Target: peroxynitrite isomerase

Target sequence: MDLHPALQPLATLVGTWEGAGHGEYPSIRPYGYIEEITFTNIGKPFLEYRQRTWNSDNALMHVETGYLRLPSPDRVEFVLALPTGQVELAEGHLTVADGVVQLYLEGRILNSSTAKTVNASARRYSLIDDELATSFDMAAGEYPLQRHLTSELTRTR

Starting minibinder sequence: MESFFEKAARLLKESPDKFIKYLRKEGYNSKRMIRAVFESANRRLKRKDRVSRKRFEKALDKHFN

A model of the two together, with the target as the first chain:
């Protein structure tokens, strides 16, 4: 399936990525996980996004799903649903330089009335060759925006 | 500020034992998970500093015996 022309700057992001992740935050003990991220091309001016993680007991931990949009050559938008009771609209910029594709987005979040409060997020995706590095910063409860998750992944397909 | 993966690579260069101890403290409680970090950390090292898979696996087995 041909990639929509508007998505050409994101062409190398399409595929499945797997690797190690690390979680930390003031309210929790640090933990490790395995992460799988898939960006799927369906021939539309957006990518489908799916993310799953597993803990040391190989039990499913977290999932995310959404859509990655590129409304202009350097503007990126990430529309996300989180099973913890949030929807997230993250917006930011795409840069391509020296063979590195980088996304930086800042998220605005709506919480369900029963969800633990998340106030803001920041997301980074850095791609060079077949290596994808990610980070996720979160402001939650009384804690200010700070690094929560990092991962380093390689393409599996 | 040194990222988790940067620190992991630095410790791997010092010794596989230090690397594994650090990861277990950081919540990596299975061989599978520690191997996944090893792949990323080892790739960050210069070729001359890389740890062989055999040497890493020997150390890993000691920590999980």
């Amino acid at each position: 399936m041909d990639l929509h022309p508007a998505l050409q700057p994101l062409a190398t992001l399409v595929g499945t990525w797997e690797g190690a992740g690390h979680g930390e935050y003031p309210s929790i003990r640090p933990y490790g996980y395995i992460e799988e991220i898939t960006f799927t091309n369906i021939g539309k001016p957006f990518l489908e996004y799916r993310q799953r993680t597993w803990n040391s007991d190989n039990a499913l931990m977290h999932v995310e799903t959404g859509y990655l949009r590129l409304p202009s050559p350097d503007r990126v938008e990430f529309v996300l649903a989180l099973p913890t009771g949030q929807v997230e609209l993250a917006e930011g910029h795409l840069t391509v330089a020296d063979g590195v594709v980088q996304l930086y987005l800042e998220g605005r979040i709506l919480n369900s009335s029963t969800a633990k409060t998340v106030n803001a997020s920041a997301r980074r995706y850095s791609l060079i060759d077949d290596e994808l590095a990610t980070s996720f910063d979160m402001a939650a409860g009384e804690y200010p925006l700070q690094r929560h998750l990092t991962s380093e992944l390689t393409r599996t397909r | 500020m040194e990222s988790f993966f940067e620190k992991a690579a630095r410790l791997l260069k010092e010794s596989p034992d230090k690397f594994i101890k650090y990861l277990r403290k950081e919540g990596y409680n299975s061989k599978r998970m520690i191997r996944a970090v090893f792949e990323s950390a080892n790739r960050r090292l210069k070729r001359k500093d890389r740890v062989s898979r055999k040497r890493f696996e020997k150390a890993l087995d000691k920590h999980f015996n």

All structures and outcomes here come from computational predictions of the binding interface, not from measurements.

## Variant 1: Arg32 and Met33

What happens when the binder's third helix has arginine 32 changed to tryptophan and methionine 33 to leucine?

Result: The pair is predicted to impair binding, so the starting design remains the current lead. Trp32 still rests on target Ile34, but trades arginine's hydrogen bond with target Asn58 for one to the backbone of target Ser56. Leu33 keeps most of methionine's contacts but misses target Gly32. Either change could be responsible.

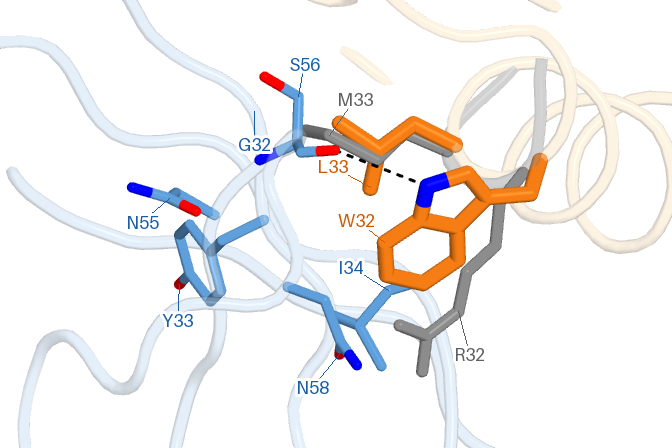
Arginine 32 to tryptophan and methionine 33 to leucine, with old side chains gray, new ones orange, and target residues including Gly32, Ile34, Ser56 and Asn58 blue. Each close-up shows one of several predicted models, with close polar atoms joined by dashes; the text counts only contacts that most of the models share.

## Variant 2: Ser40

How does the binder fare with serine 40 changed to glutamine, further along that helix?

Result: This change is expected to impair binding. Ser40 lies against target Glu152, and the longer glutamine adds hydrogen bonds to that residue's backbone and to target Thr154. Binder Ala36, however, loses contact with target Ala20, which may offset the new bonds in this setting.

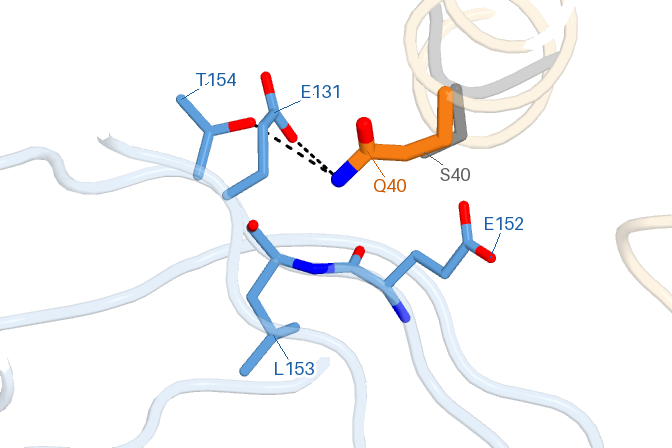
Serine 40 to glutamine, with target Glu131, Glu152, Leu153 and Thr154.

## Variant 3: Val37

What does changing valine 37 to alanine do in the binder's third helix?

Result: Binding is predicted to improve, and Ala37 is carried forward in the current lead. Valine and alanine both only graze target Ala20, so their contacts do not explain the gain. Alanine generally suits a helix better than the β-branched valine, which may contribute.

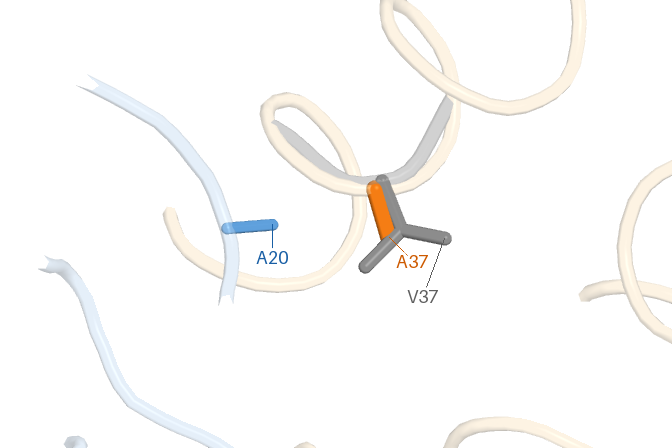
Valine 37 to alanine, beside target Ala20.

## Variant 4: Arg32 and Arg44

What follows from changing the binder's arginine 32 to tyrosine and arginine 44 to asparagine?

Result: Together they are predicted to impair binding severely. In the current lead, these third-helix arginines supply a hydrogen bond to target Asn58 and a salt bridge to target Glu152, respectively. The variant cannot be placed reliably on the target, so its contacts are unknown and neither change can be singled out.

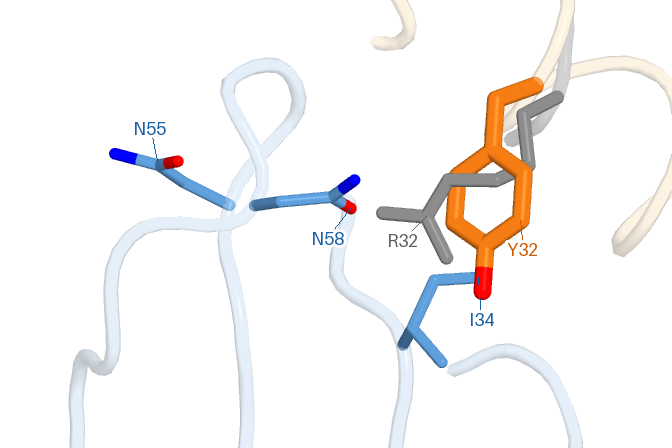
Arginine 32 to tyrosine, with target Ile34, Asn55 and Asn58.

## Variant 5: Phe5

In the binder's first helix, what is the effect of phenylalanine 5 to leucine?

Result: Predicted binding is greatly impaired. Phe5 spans a patch of target strands made of Ala20, Thr150, Ser151 and Glu152. With leucine, no dependable bound arrangement emerges. Leucine is also hydrophobic, which suggests that the ring's size and flat shape matter.

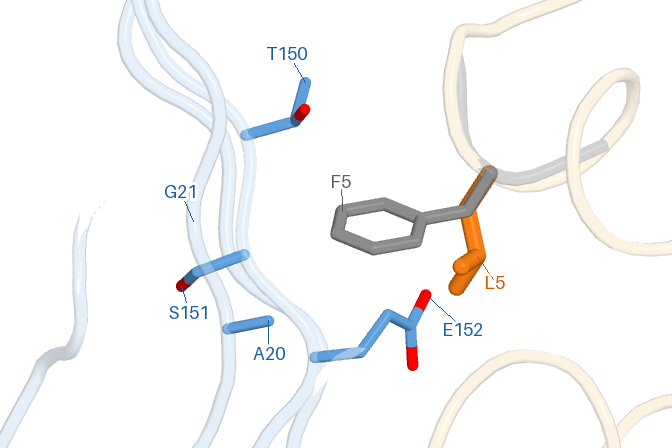
Phenylalanine 5 to leucine, with target Ala20, Gly21, Thr150, Ser151 and Glu152.

## Variant 6: Phe5

How does phenylalanine 5 to valine affect the binder?

Result: The change is computed to impair binding sharply. Val5 only brushes target Glu152 and leaves the rest of the ring's patch untouched. The backbone hydrogen bond between binder Gly27 and target Gly32 also disappears, hinting that poor packing here unsettles other parts of the interface.

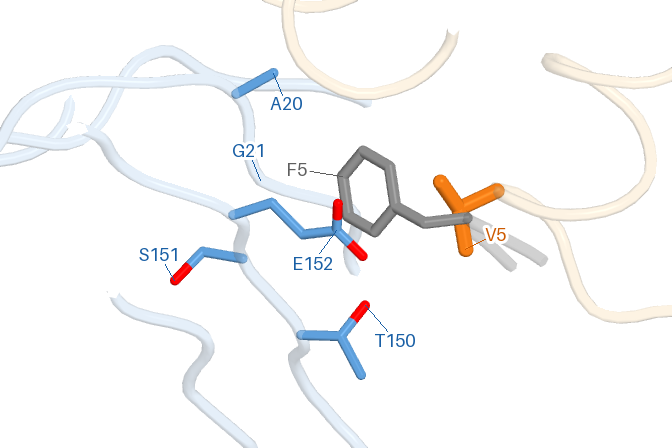
Phenylalanine 5 to valine, near target Ala20, Thr150 and Glu152.

## Variant 7: Phe5 and Ser30

What if the binder combines phenylalanine 5 to aspartate with serine 30 to asparagine?

Result: This combination is predicted to impair binding greatly. In the current lead, Phe5 covers its strand patch and the loop residue Ser30 touches target Ser56. The variant's placement is too uncertain to assign contacts. A small, negative aspartate seems ill suited near target Glu152, though Asn30 may share the blame.

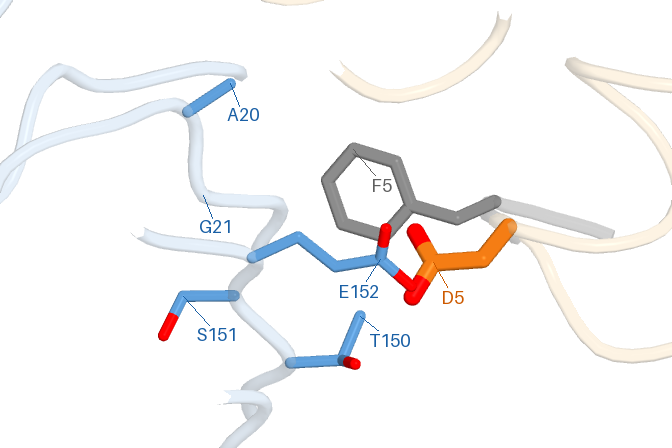
Phenylalanine 5 to aspartate, with the variant laid onto the earlier design's pose near target Ala20, Thr150 and Glu152.

## Variant 8: Ser40

What comes of changing the binder's serine 40 to arginine?

Result: Modelled binding is heavily impaired. In the current lead, Ser40 touches target Glu152 and hydrogen-bonds to its backbone. Arginine keeps both interactions, reaches target Leu153 and bonds to target Thr154, while binder Ala36 loses target Ala20. Its bulk may be hard to accommodate, but the contacts do not explain so large a drop.

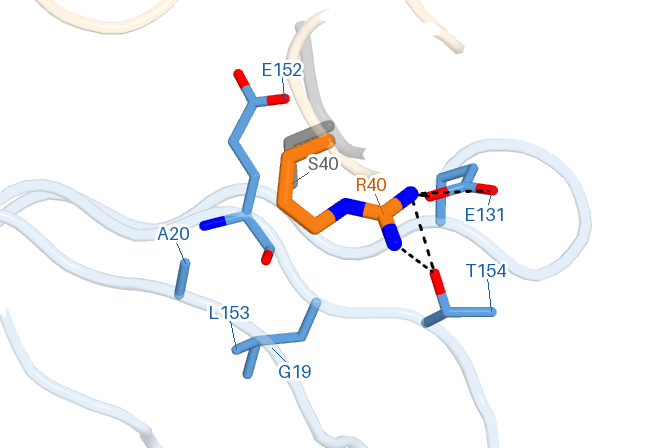
Serine 40 to arginine, with target Ala20, Glu152, Leu153 and Thr154.

## Variant 9: Phe4 and Glu26

How do phenylalanine 4 to lysine and glutamate 26 to glutamine, in the binder's first and second helices, act together?

Result: They are expected to impair binding strongly. Lys4 keeps the contact with target His22 and adds a salt bridge to target Glu24. Glu26 hydrogen-bonds to target His22, rests on target Pro30 and pairs backbones with target Tyr31, whereas Gln26 only skims them. That loosening may outweigh the salt bridge and the packing gained elsewhere, though either change could cause it.

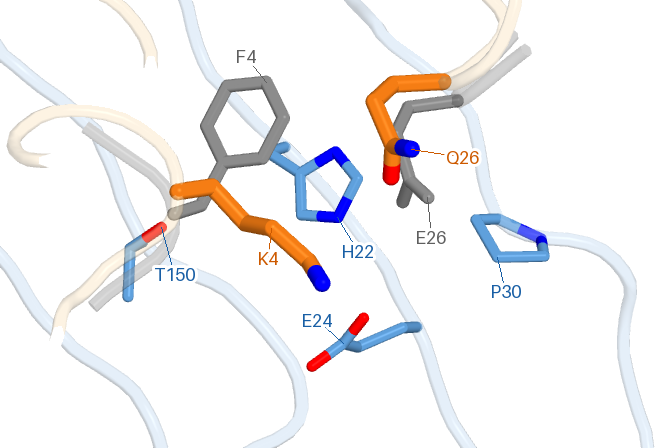
Phenylalanine 4 to lysine and glutamate 26 to glutamine, with target His22, Glu24 and Pro30.

## Variant 10: Tyr28

In the loop after the binder's second helix, what does tyrosine 28 to arginine do?

Result: It is predicted to impair binding by a wide margin. Tyr28 lies on target Gly32 and hydrogen-bonds to the backbone of target Gly21. The arginine variant yields no trustworthy complex. Glycine leaves a strand's backbone exposed, and a flat ring plausibly covers that surface better than a flexible, charged chain.

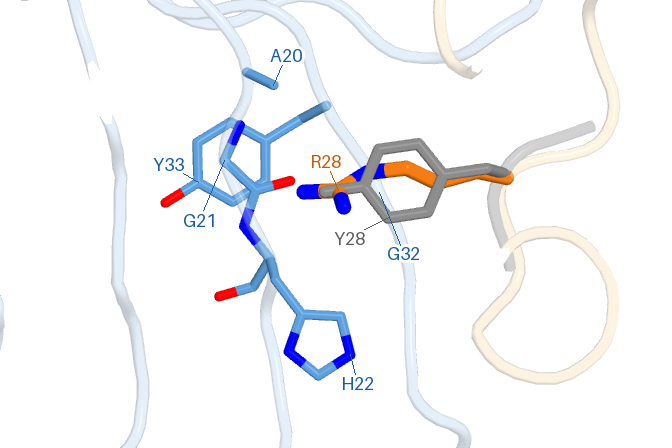
Tyrosine 28 to arginine, with the variant laid onto the earlier design's pose near target Gly21, His22 and Gly32.

## Variant 11: Ser40

How does the binder respond to serine 40 to aspartate?

Result: The prediction is for severely impaired binding. Asp40 still touches target Glu152 but lacks serine's hydrogen bond to its backbone, and binder Ala36 loses target Ala20. The change also brings a negative charge close to that of Glu152, so repulsion is a likely contributor.

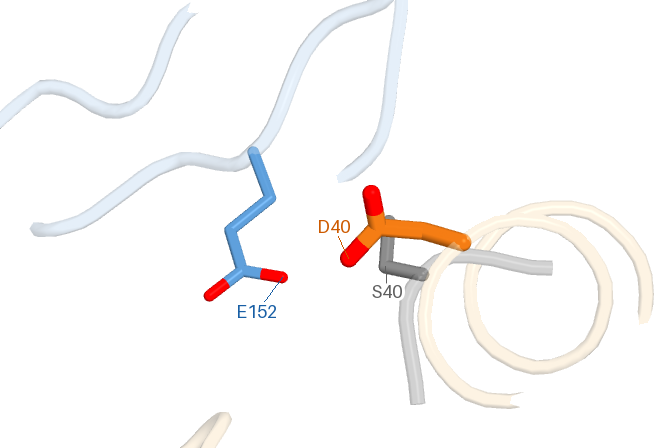
Serine 40 to aspartate, beside target Glu152.

## Variant 12: Tyr28 and Ser40

What happens when the binder pairs tyrosine 28 to phenylalanine with serine 40 to glutamine?

Result: The pair is predicted to improve binding, and both changes join Ala37 in the current lead. Lacking a hydroxyl, Phe28 gives up the bond to target Gly21, but it keeps target Gly32 and meets target His22. Gln40 exchanges serine's bond to the backbone of target Glu152 for one to target Thr154, and lies against target Glu152 and Leu153. Binder Phe5 gains target Gly21, while binder Ala36 loses target Ala20, so that contact appears dispensable.

Glutamine alone impairs predicted binding in variant 2, where Val37 and Tyr28 are present. Its value may depend on its neighbours, or Phe28 may supply the gain; these variants cannot separate the two.

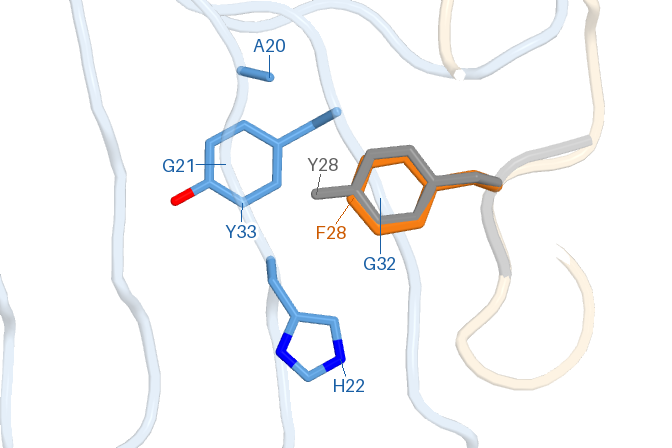
Tyrosine 28 to phenylalanine, with target Gly21, His22 and Gly32.

## Variant 13: Glu26 and Arg44

What is the effect of changing the binder's glutamate 26 to leucine and arginine 44 to asparagine?

Result: These changes greatly impair computed binding. Leu26 preserves the packing and the backbone bond with target Tyr31, but its side chain cannot hydrogen-bond to target His22. Asn44 replaces the salt bridge to target Glu152 with a hydrogen bond, and binder Phe5 loses target Gly21. Removing either charged side chain could account for the decline.

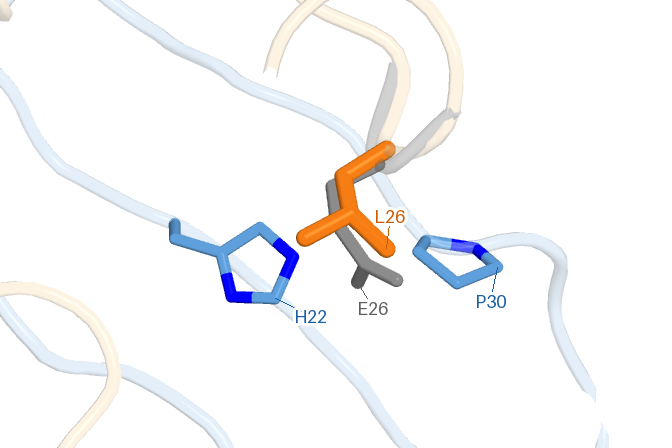
Glutamate 26 to leucine, with target His22 and Pro30.

## Variant 14: Glu26 and Gln40

How does the binder fare with glutamate 26 to glutamine plus glutamine 40 to arginine?

Result: Binding is predicted to be strongly impaired. The contacts offer little explanation: Gln26 keeps all of glutamate's interactions, and Arg40 loses target Leu153 but retains target Thr154 and bonds to the backbone of target Glu152. Arginine's poor showing in variant 8 makes it a suspect, without clearing Gln26.

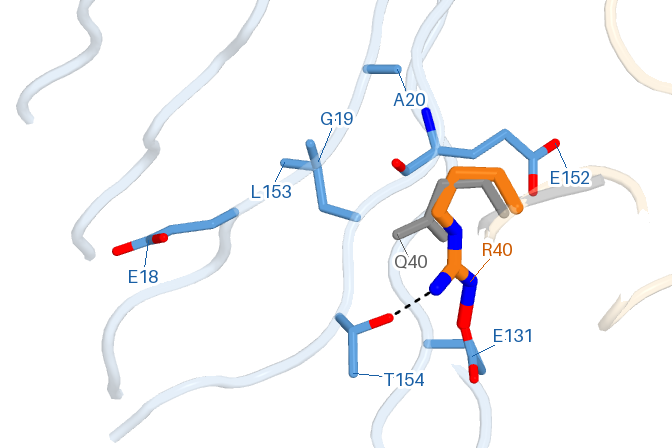
Glutamine 40 to arginine, with target Glu152, Leu153 and Thr154.

## Variant 15: Phe5

What does the binder's phenylalanine 5 to arginine change bring?

Result: It is expected to impair binding severely. Arg5 hydrogen-bonds to the side chain and backbone of target Thr150 but abandons the ring's contacts with target Ala20 and Gly21. Among shifts elsewhere, binder Gln40 loses target Leu153. New polar bonds apparently cannot replace broad aromatic packing here.

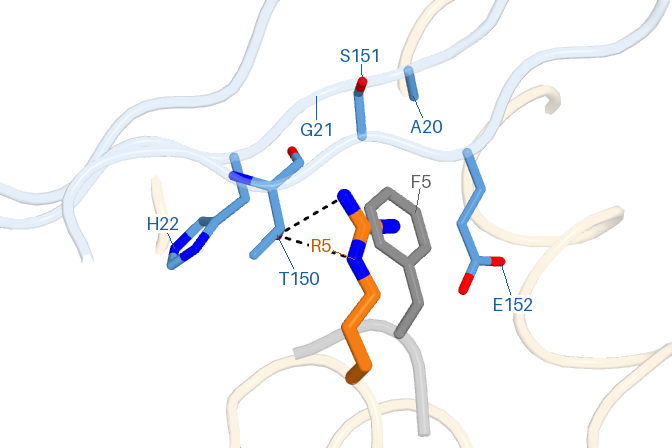
Phenylalanine 5 to arginine, with target Ala20, Gly21, Thr150 and Glu152.

## Variant 16: Gln40

What follows from changing the binder's glutamine 40 to asparagine?

Result: The change impairs predicted binding. Asparagine carries the same amide on a chain one carbon shorter. It bonds to the backbone of target Glu152 but loses target Leu153 and Thr154, suggesting that glutamine's reach is useful in the current lead.

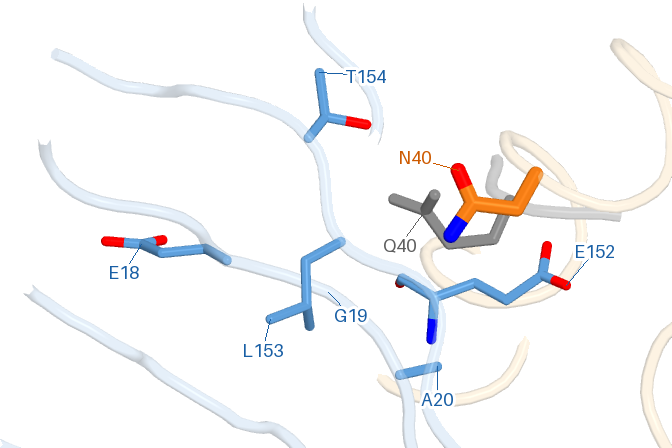
Glutamine 40 to asparagine, near target Glu152, Leu153 and Thr154.

## Variant 17: Phe5

How does the binder respond to phenylalanine 5 to isoleucine?

Result: Isoleucine is predicted to impair binding. Of the ring's partners it retains only target Glu152. Binder Arg32 gains target Ile34, while binder Gln40 loses target Leu153. A branched hydrophobic side chain seems unable to span the patch as the ring does.

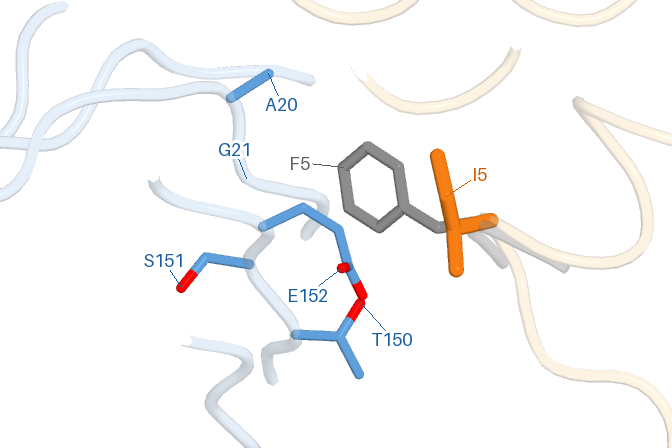
Phenylalanine 5 to isoleucine, with target Ala20, Gly21, Thr150, Ser151 and Glu152.

## Variant 18: Phe5 and Met33

What if phenylalanine 5 to isoleucine comes with methionine 33 to aspartate in the binder?

Result: The combination is computed to impair binding greatly. Ile5 again touches only target Glu152. Asp33 contacts target Ile34 and Ser56 but loses methionine's packing against target Gly32, Tyr33 and Asn55. The drop exceeds that of Ile5 alone, so aspartate appears to add its own cost, perhaps by being short and charged.

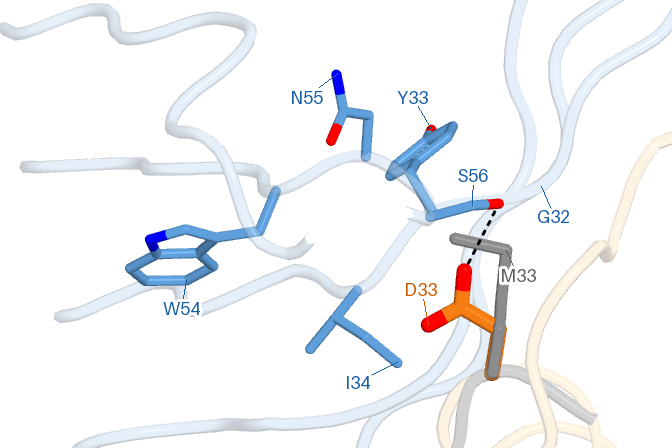
Methionine 33 to aspartate, with target Gly32, Tyr33, Ile34, Asn55 and Ser56.

## The overall best design

Variant 12 is the best design, carrying tyrosine 28 to phenylalanine, valine 37 to alanine and serine 40 to glutamine. It is predicted to bind far better than the starting design, and its interface is modelled with confidence.

Final sequence: MESFFEKAARLLKESPDKFIKYLRKEGFNSKRMIRAAFEQANRRLKRKDRVSRKRFEKALDKHFN

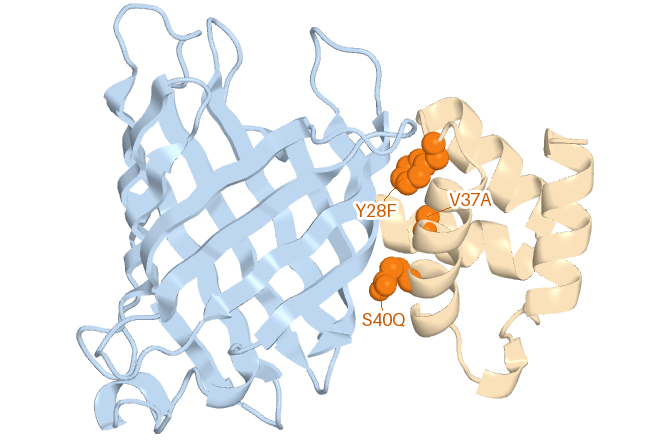
The whole final complex, with the target pale blue, the binder pale orange and side chains that differ from the start as orange spheres.

## What this target wants from a binder

The predictions favor aromatic rings against the target's strands. The clearest case is binder Phe5, which covers target Ala20, Gly21 and Thr150 through Glu152 and outperforms every replacement tried. Binder position 28 suits a ring over target Gly32, with phenylalanine in the best design. Nearby, binder Phe4 touches target His22, and the long, nonpolar Met33 lies against target Gly32, Tyr33, Asn55 and Ser56.

In the binder's third helix, the predictions favor alanine at 37 and, alongside Ala37 and Phe28, a neutral glutamine at 40 that reaches target Leu153 and Thr154.

The favored design also keeps its polar links. Binder Glu26 hydrogen-bonds to target His22, and the backbones of binder Glu26 and Gly27 pair with target Tyr31 and Gly32. Binder Arg32 bonds to target Asn58, while binder Arg43 and Arg44 form salt bridges with target Glu131 and Glu152. None of these binder residues is changed alone, so their individual importance is less certain.

The predictions argue against aliphatic or charged side chains at binder position 5, arginine at 28, aspartate at 33, and either charge or the shorter amide at 40. They also caution against judging a change by its new hydrogen bonds, since several variants gain them and still lose predicted binding.